Engineer: The surface this antibody Fv covers is a patch of helices with adjoining strands and loops. It belongs to a dinitrogenase iron-molybdenum cofactor biosynthesis domain-containing protein from Pleomorphomonas.

The target is: MTILFAVPSDAPGGVDADISGHFGHCDAFSLFRIDNGRVVETTIIPAEPHDNCLAPVRLLALRGVTAIAAYGMGARPLDGFVASGIQPYHAGELRRVGDVVDAFVTGRLAAFSSDHTCAHHAEDAAGCGHDH

The starting design is: VH: QVQLVQSGAEVKKPGSSVKVSCKASGGTSSRYRLSWVRQAPGQGLEYLGYIIPFLDLERYNQKFKGRVTITADKSTSTAYMELSSLRSEDTAVYYCARIYFSFRKYDGSDYWGQGTMVTVSS VL: DVVMTQSPLSLPVTLGQPASISCRSSQSLVRFNGNNYLYWFQQRPGQSPRRLIYKGSNRDSGVPDRFSGSGSGTDFTLKISRVEAEDVGVYYCMQRVQQPHTFGQGTKLEIK

Predicted structure:
């Protein structure tokens, strides 16, 4: 029942911030502890510089994150999230972090799935050389 | 086809340590989780922890409270589990297991080593 | 820890007859993506465990179609439609929703 949900965020993070366009090169991660469909704690952690898009995956896994929303990501980060027990979700066209959280807790975000057989082969262009 | 080959049986005294190896042959993907599971004689399966080498990530069952260390040497395709401060109740067969992941296959193929018997006795 | 409870612990079965093994978890194993993080393993005498079913109901490659998994949330079932001699062994359920991953006690299937 308790979930730790991450949203890559522009500075300063939190519910009023914009979701970042690139999970691997965001200013911060906004972490929401959700219990019985309610946000009970918000923590904002700064993203650190890196040259490896798996570094954010490791960071979030060590923090106990179980779900993340993003516009897209490459195959390597996706494999990393799945391997570490973090379920990725599509942020869709939502722009505000608070709206992403609301959509998540009400079950309105679609999970990433193996069913992107068309142009869903997202790549993280910011230094994470992925293909699918 | 992936094969996992574990090191041979060991007999240890209480208070000592054991290090069990698990070498993989075959397989081309680095995208896997390697878990260690043990089975005491006549008992069920007990999870010790895992390593995800391509993330440099290890997680441990807190029951073992720092007595377990899991490592991997990518250059030799070999993983290790070290259990310290051995007690007689650590007598068990220790298994390594690999689960390969791909976003397209989500829960991919599952492979197990043959097991390593560790006997702890005075 | 998530407690996994199997029933029965001993299951004598006549060759060719169905078998059914129950697994109950102390917490829901379903995530928001709709997947049940419940797995079934078979351990034949003297062998390493082998995964049969992943995510509640998906049969692994090479597993005979007489094996099926069902259930959701906290209650899960492994069924064998017609037991064969090679099915003798111990069957375990396991959850991967929460660390540490935990197994049921095992169900010993025997031919009577």

Analyst: All structures and binding effects here are computed, and would take experiments to confirm. Binder residues carry HC or LC, for heavy or light chain, and unprefixed residues are the target's. Numbering is sequential along each chain.

Engineer: Round one pairs HC S102G with HC R104Y in CDR-H3, where the serine grazes D79 and the arginine grazes S114. Harmful or helpful?

Analyst: Very harmful, by prediction. The variant has no reliable pose. Glycine may make the loop too flexible, but the two mutations can't be separated here. The starting design stays as the template, the best so far, on which the next variant is built.

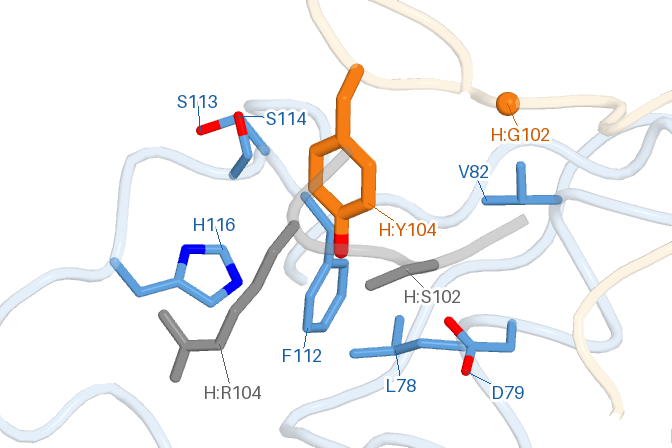
HC S102G and HC R104Y are laid onto the template's pose near D79 and S114, with old side chains gray, new ones orange and target residues blue. Here and below, any dashes link polar atoms that lie close in one sampled model; the text follows the consensus of the predictions, so the two can differ.

Engineer: HC L55 in CDR-H2 rests on L54, V57 and G80, while LC Y37 in CDR-L1 just reaches Q87. Do HC L55M and LC Y37T damage binding?

Analyst: They don't; predicted binding is stable, and the template stays. Methionine keeps the leucine's partners and adds R58, while threonine makes no lasting contact. The pose shifts, separating HC I52 from S84 and breaking a backbone hydrogen bond between LC N33 and Y89. Gains and losses may cancel.

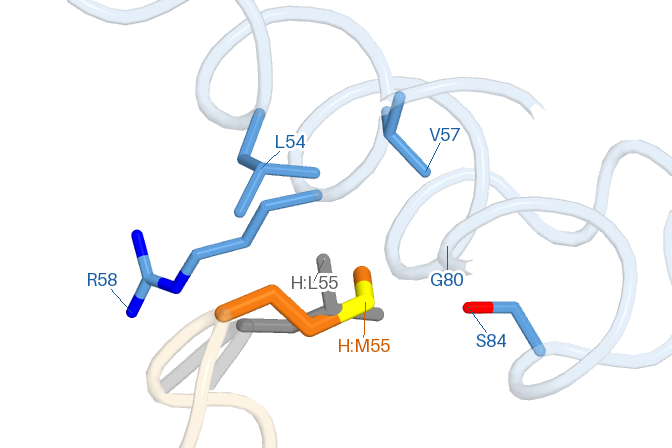
HC L55M is shown with L54, V57, R58 and G80.

Engineer: HC R104 skims S114, and HC Y106 lies against V82. Is a variant with HC R104Y and HC Y106T likely to gain or lose affinity?

Analyst: Likely neither; modelled affinity holds, and neither mutation is kept. The new tyrosine meets A119, while threonine hardly reaches V82, perhaps an even trade. Since HC R104Y is tolerated here, suspicion for round one leans toward HC S102G.

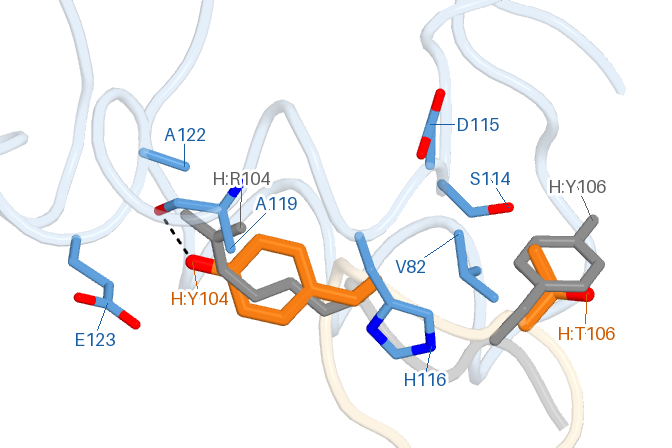
HC R104Y and HC Y106T are shown with V82, S114 and A119.

Engineer: HC R31 in CDR-H1 forms a salt bridge with D79 but also lies against the like-charged R76. HC S102 brushes D79. Relative to the template, do HC R31Y and HC S102R make a tighter or a looser binder?

Analyst: Far looser, as modelled, with no dependable pose. Losing the salt bridge or crowding the area around D79 could be responsible.

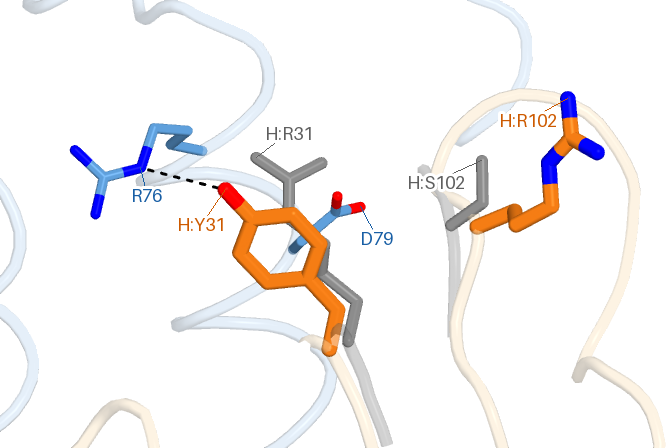
HC R31Y and HC S102R are shown with R76 and D79.

Engineer: HC R33 hydrogen-bonds to the backbone of A83, and HC D56 has a backbone hydrogen bond with R58. Do HC R33F and HC D56W tend to improve or spoil binding?

Analyst: They tend to spoil it in the predictions, and no clear pose emerges. Phenylalanine cannot donate arginine's hydrogen bond, and tryptophan removes a negative charge near R58. Either might matter.

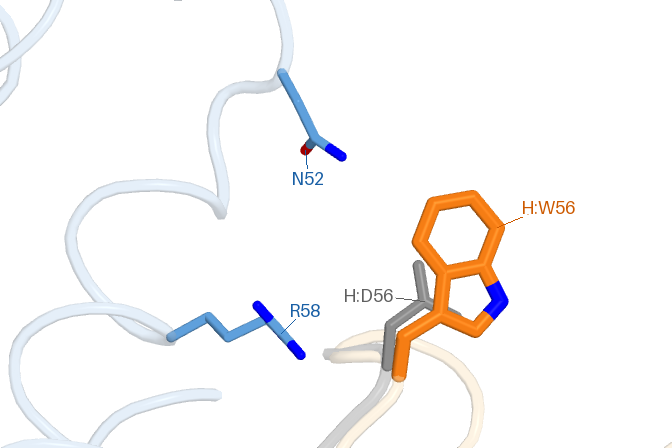
HC D56W is shown with N52 and R58.

Engineer: Next are HC R31N and HC F54M. The arginine contacts R76 and D79, and the CDR-H2 phenylalanine covers L54, D79, G80 and A83. Harmful or helpful?

Analyst: Helpful, the predictions suggest, and this becomes the template. Asparagine hydrogen-bonds to D79, and methionine keeps the ring's partners except A83. LC N33 loses its backbone bond with Y89. Less repulsion from R76 or a more adaptable side chain on the helices could explain the gain, but neither mutation is tested alone.

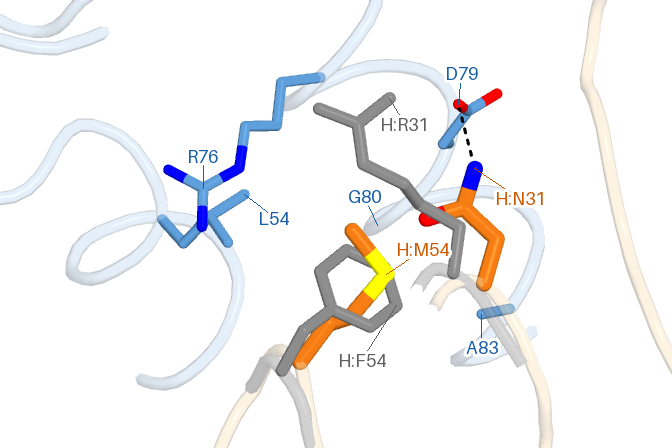
HC R31N and HC F54M are shown with L54, R76, D79, G80 and A83.

Engineer: HC S102 still only grazes D79. Does HC S102R by itself damage binding?

Analyst: It does; predicted binding suffers badly, leaving no trustworthy pose. Arginine beside an aspartate looks attractive, but this position probably needs serine's small size or its influence on loop shape. That could also account for round four.

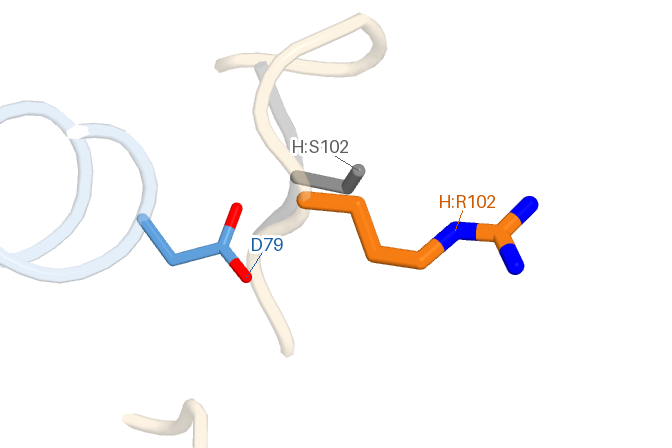
HC S102R is shown with D79.

Engineer: HC L55 sits on L54, V57 and G80, with a backbone hydrogen bond to R58. Is HC L55Y likely to gain or lose affinity?

Analyst: It is expected to lose a great deal, and its placement is uncertain. A rigid aromatic ring probably cannot fit where leucine and flexible methionine do.

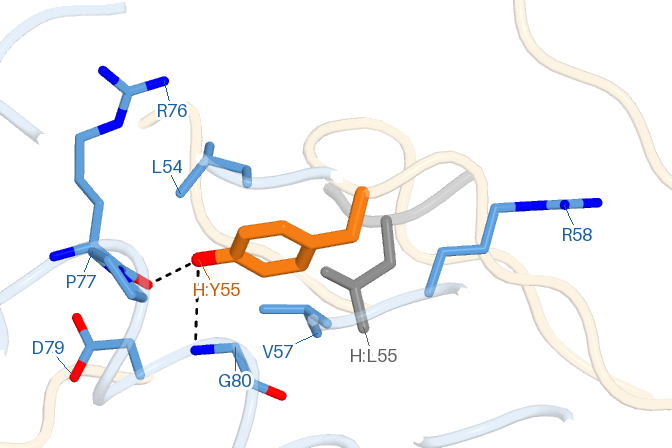
HC L55Y is shown with L54, V57, R58 and G80.

Engineer: Take the same leucine with the same contacts. Is HC L55V tighter or looser than the template?

Analyst: Looser, by prediction, though less drastically than tyrosine. Valine keeps L54 and V57 but misses G80. Hydrogen bonds from HC N31 to D79 and from LC R31 to G85 also go. The site seems to need reach as well as a nonaromatic shape.

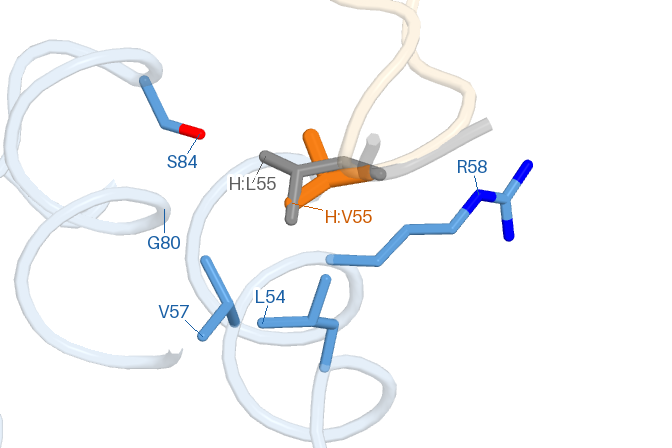
HC L55V is shown with L54, V57, R58 and G80.

Engineer: LC R31 in CDR-L1 hydrogen-bonds to the backbone of G85. Does LC R31P tend to improve or spoil binding?

Analyst: It seems to do neither in the model, so the template stands. Proline gives up that bond and leans on M1, while LC N33 gains contact with G107 and LC N35 hydrogen-bonds to Q87. These additions may offset the loss.

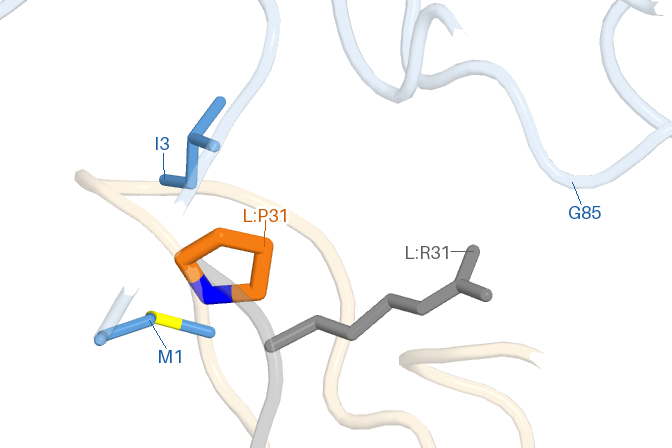
LC R31P is shown with M1, I3 and G85.

Engineer: HC N31 hydrogen-bonds to D79, and LC N33 to Q87. Are HC N31R and LC N33D together harmful or helpful?

Analyst: Helpful, as computed, and both enter the template. The restored arginine lies along D79, V82 and A83, without its earlier contact with R76. The aspartate has no stable partner. HC F103 leaves L78 and picks up G85, I86 and Q87, while HC F101 loses A83. This repacking of CDR-H3 may supply the gain, though neither mutation can take sole credit.

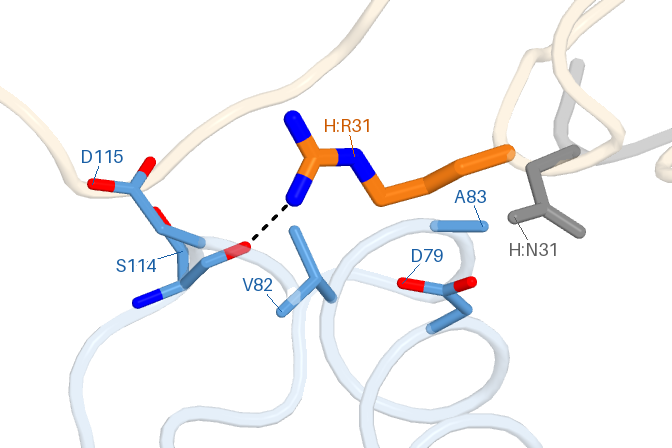
HC N31R is shown with D79, V82 and A83.

Engineer: HC R31L replaces that arginine on D79, V82 and A83, and HC D56P changes the residue whose backbone bonds to R58. Does the pair damage binding?

Analyst: It does; modelled binding suffers. Leucine touches L54 and D79, and proline keeps the backbone bond. The pose shifts, and CDR-H3 regains some earlier contacts, but HC M54 loses D79 and G80, and HC I52 loses S84. Poorer seating of CDR-H2 is a plausible cause.

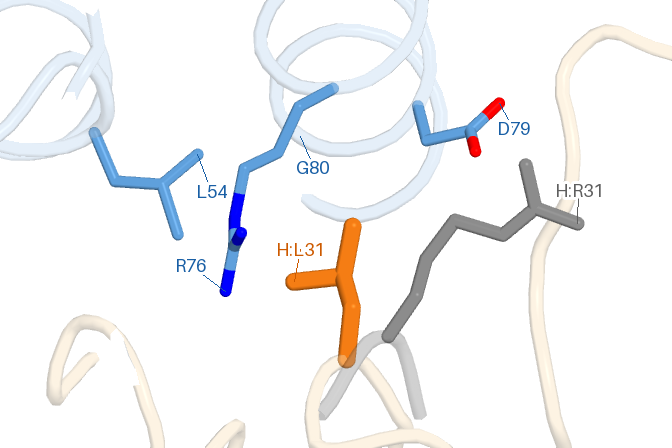
HC R31L is shown with L54, R76, D79 and G80, with the old binder laid onto the new pose.

Engineer: HC R59 hydrogen-bonds to the backbone of A61, while LC D33 has no regular contact. Are HC R59S and LC D33T likely to gain or lose affinity?

Analyst: Likely to lose it, the predictions say. Serine makes no lasting contact, threonine only brushes Y89, and LC R31 loses its bond to G85. The two missing hydrogen bonds to the target's backbone may explain the drop.

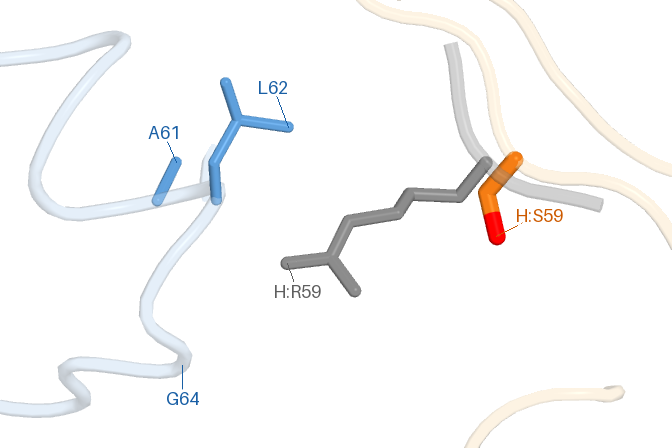
HC R59S is shown with A61, L62 and G64.

Engineer: HC F101 in CDR-H3 rests against G85. Is HC F101V a tighter or a looser binder?

Analyst: Neither; predicted affinity roughly matches the template, which keeps phenylalanine. Valine settles on V82 and A83, HC S30 gains a hydrogen bond to D79, and HC R59 meets L62. A smaller hydrophobic side chain seems sufficient here.

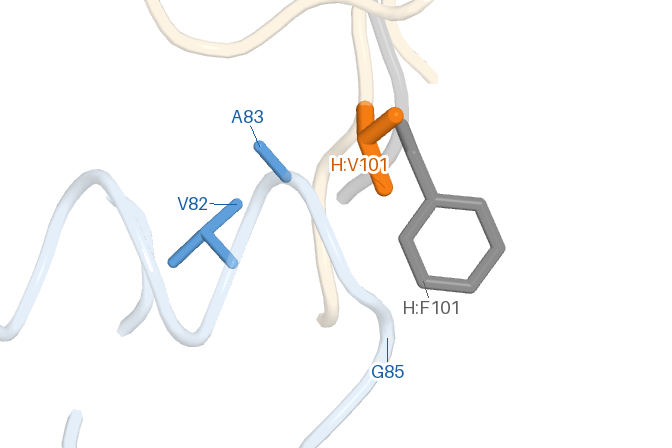
HC F101V is shown with V82, A83 and G85.

Engineer: LC R31 touches M1 and hydrogen-bonds to the backbone of G85. Does LC R31Y tend to improve or spoil binding?

Analyst: It tends to improve predicted binding, and it joins the template. Tyrosine also bonds to the G85 backbone, so the contacts alone don't explain the gain. Perhaps a stiffer, uncharged side chain makes that bond at lower cost.

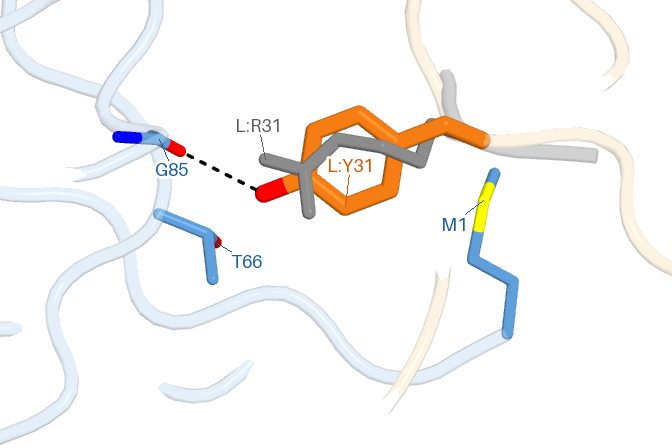
LC R31Y is shown with M1, T66 and G85.

Engineer: LC Y31I replaces that tyrosine bonded to G85. Harmful or helpful?

Analyst: Very harmful, by prediction. Isoleucine cannot make the bond and scarcely reaches M1. LC F32 loses T66 and A67, and HC F103 loses V82, although HC R104 gains a hydrogen bond to S114. Proline also lacks the G85 bond yet is tolerated in an earlier template, so the disturbed packing of both phenylalanines may matter more.

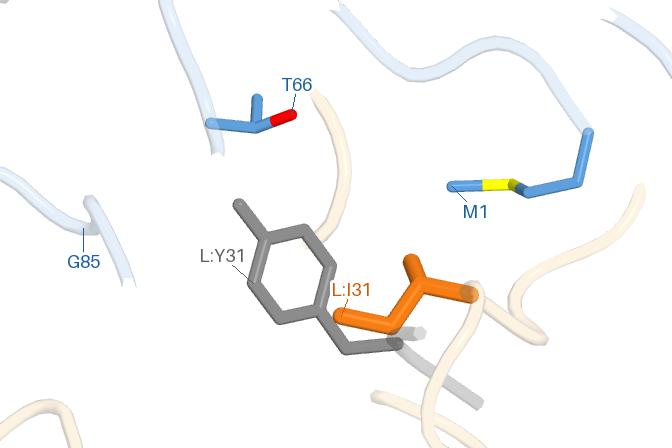
LC Y31I is shown with M1, T66 and G85.

Engineer: Which design comes out best overall?

Analyst: The one from round fifteen, with a confidently modelled interface and far better predicted binding than the start. It carries HC F54M, LC R31Y and LC N33D, with HC R31 back as it began.

Its sequence is: VH: QVQLVQSGAEVKKPGSSVKVSCKASGGTSSRYRLSWVRQAPGQGLEYLGYIIPMLDLERYNQKFKGRVTITADKSTSTAYMELSSLRSEDTAVYYCARIYFSFRKYDGSDYWGQGTMVTVSS VL: DVVMTQSPLSLPVTLGQPASISCRSSQSLVYFDGNNYLYWFQQRPGQSPRRLIYKGSNRDSGVPDRFSGSGSGTDFTLKISRVEAEDVGVYYCMQRVQQPHTFGQGTKLEIK

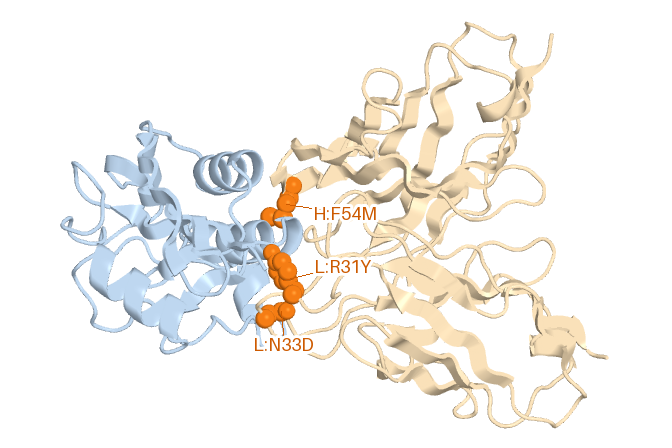
The whole final complex shows the target in pale blue, the binder in pale orange, and side chains that differ from the start as orange spheres.

Engineer: What does this target want from a binder?

Analyst: The predictions favor hydrophobic cover on the helices from HC I52, HC M54, HC L55 and HC L57, with leucine or possibly methionine at HC position 55. Beside these, HC F103 spreads its ring over V82 and G85 to Q87, and LC F32 covers the strands around I3, A67 and Y89. HC position 101 accepts phenylalanine or valine.

They also favor long hydrogen-bond donors that reach the target's backbone: HC R33 to A83, HC R59 to A61 and LC Y31 to G85. Near D79, arginine and asparagine at HC position 31 each appear in improved designs, and HC S102 is best left as serine.

The clearest things to avoid, on these predictions, are arginine at HC position 102, tyrosine or valine at HC position 55, and isoleucine at LC position 31. Replacing HC R33, HC D56 or HC R59 also looks risky, though that evidence comes only from paired mutations.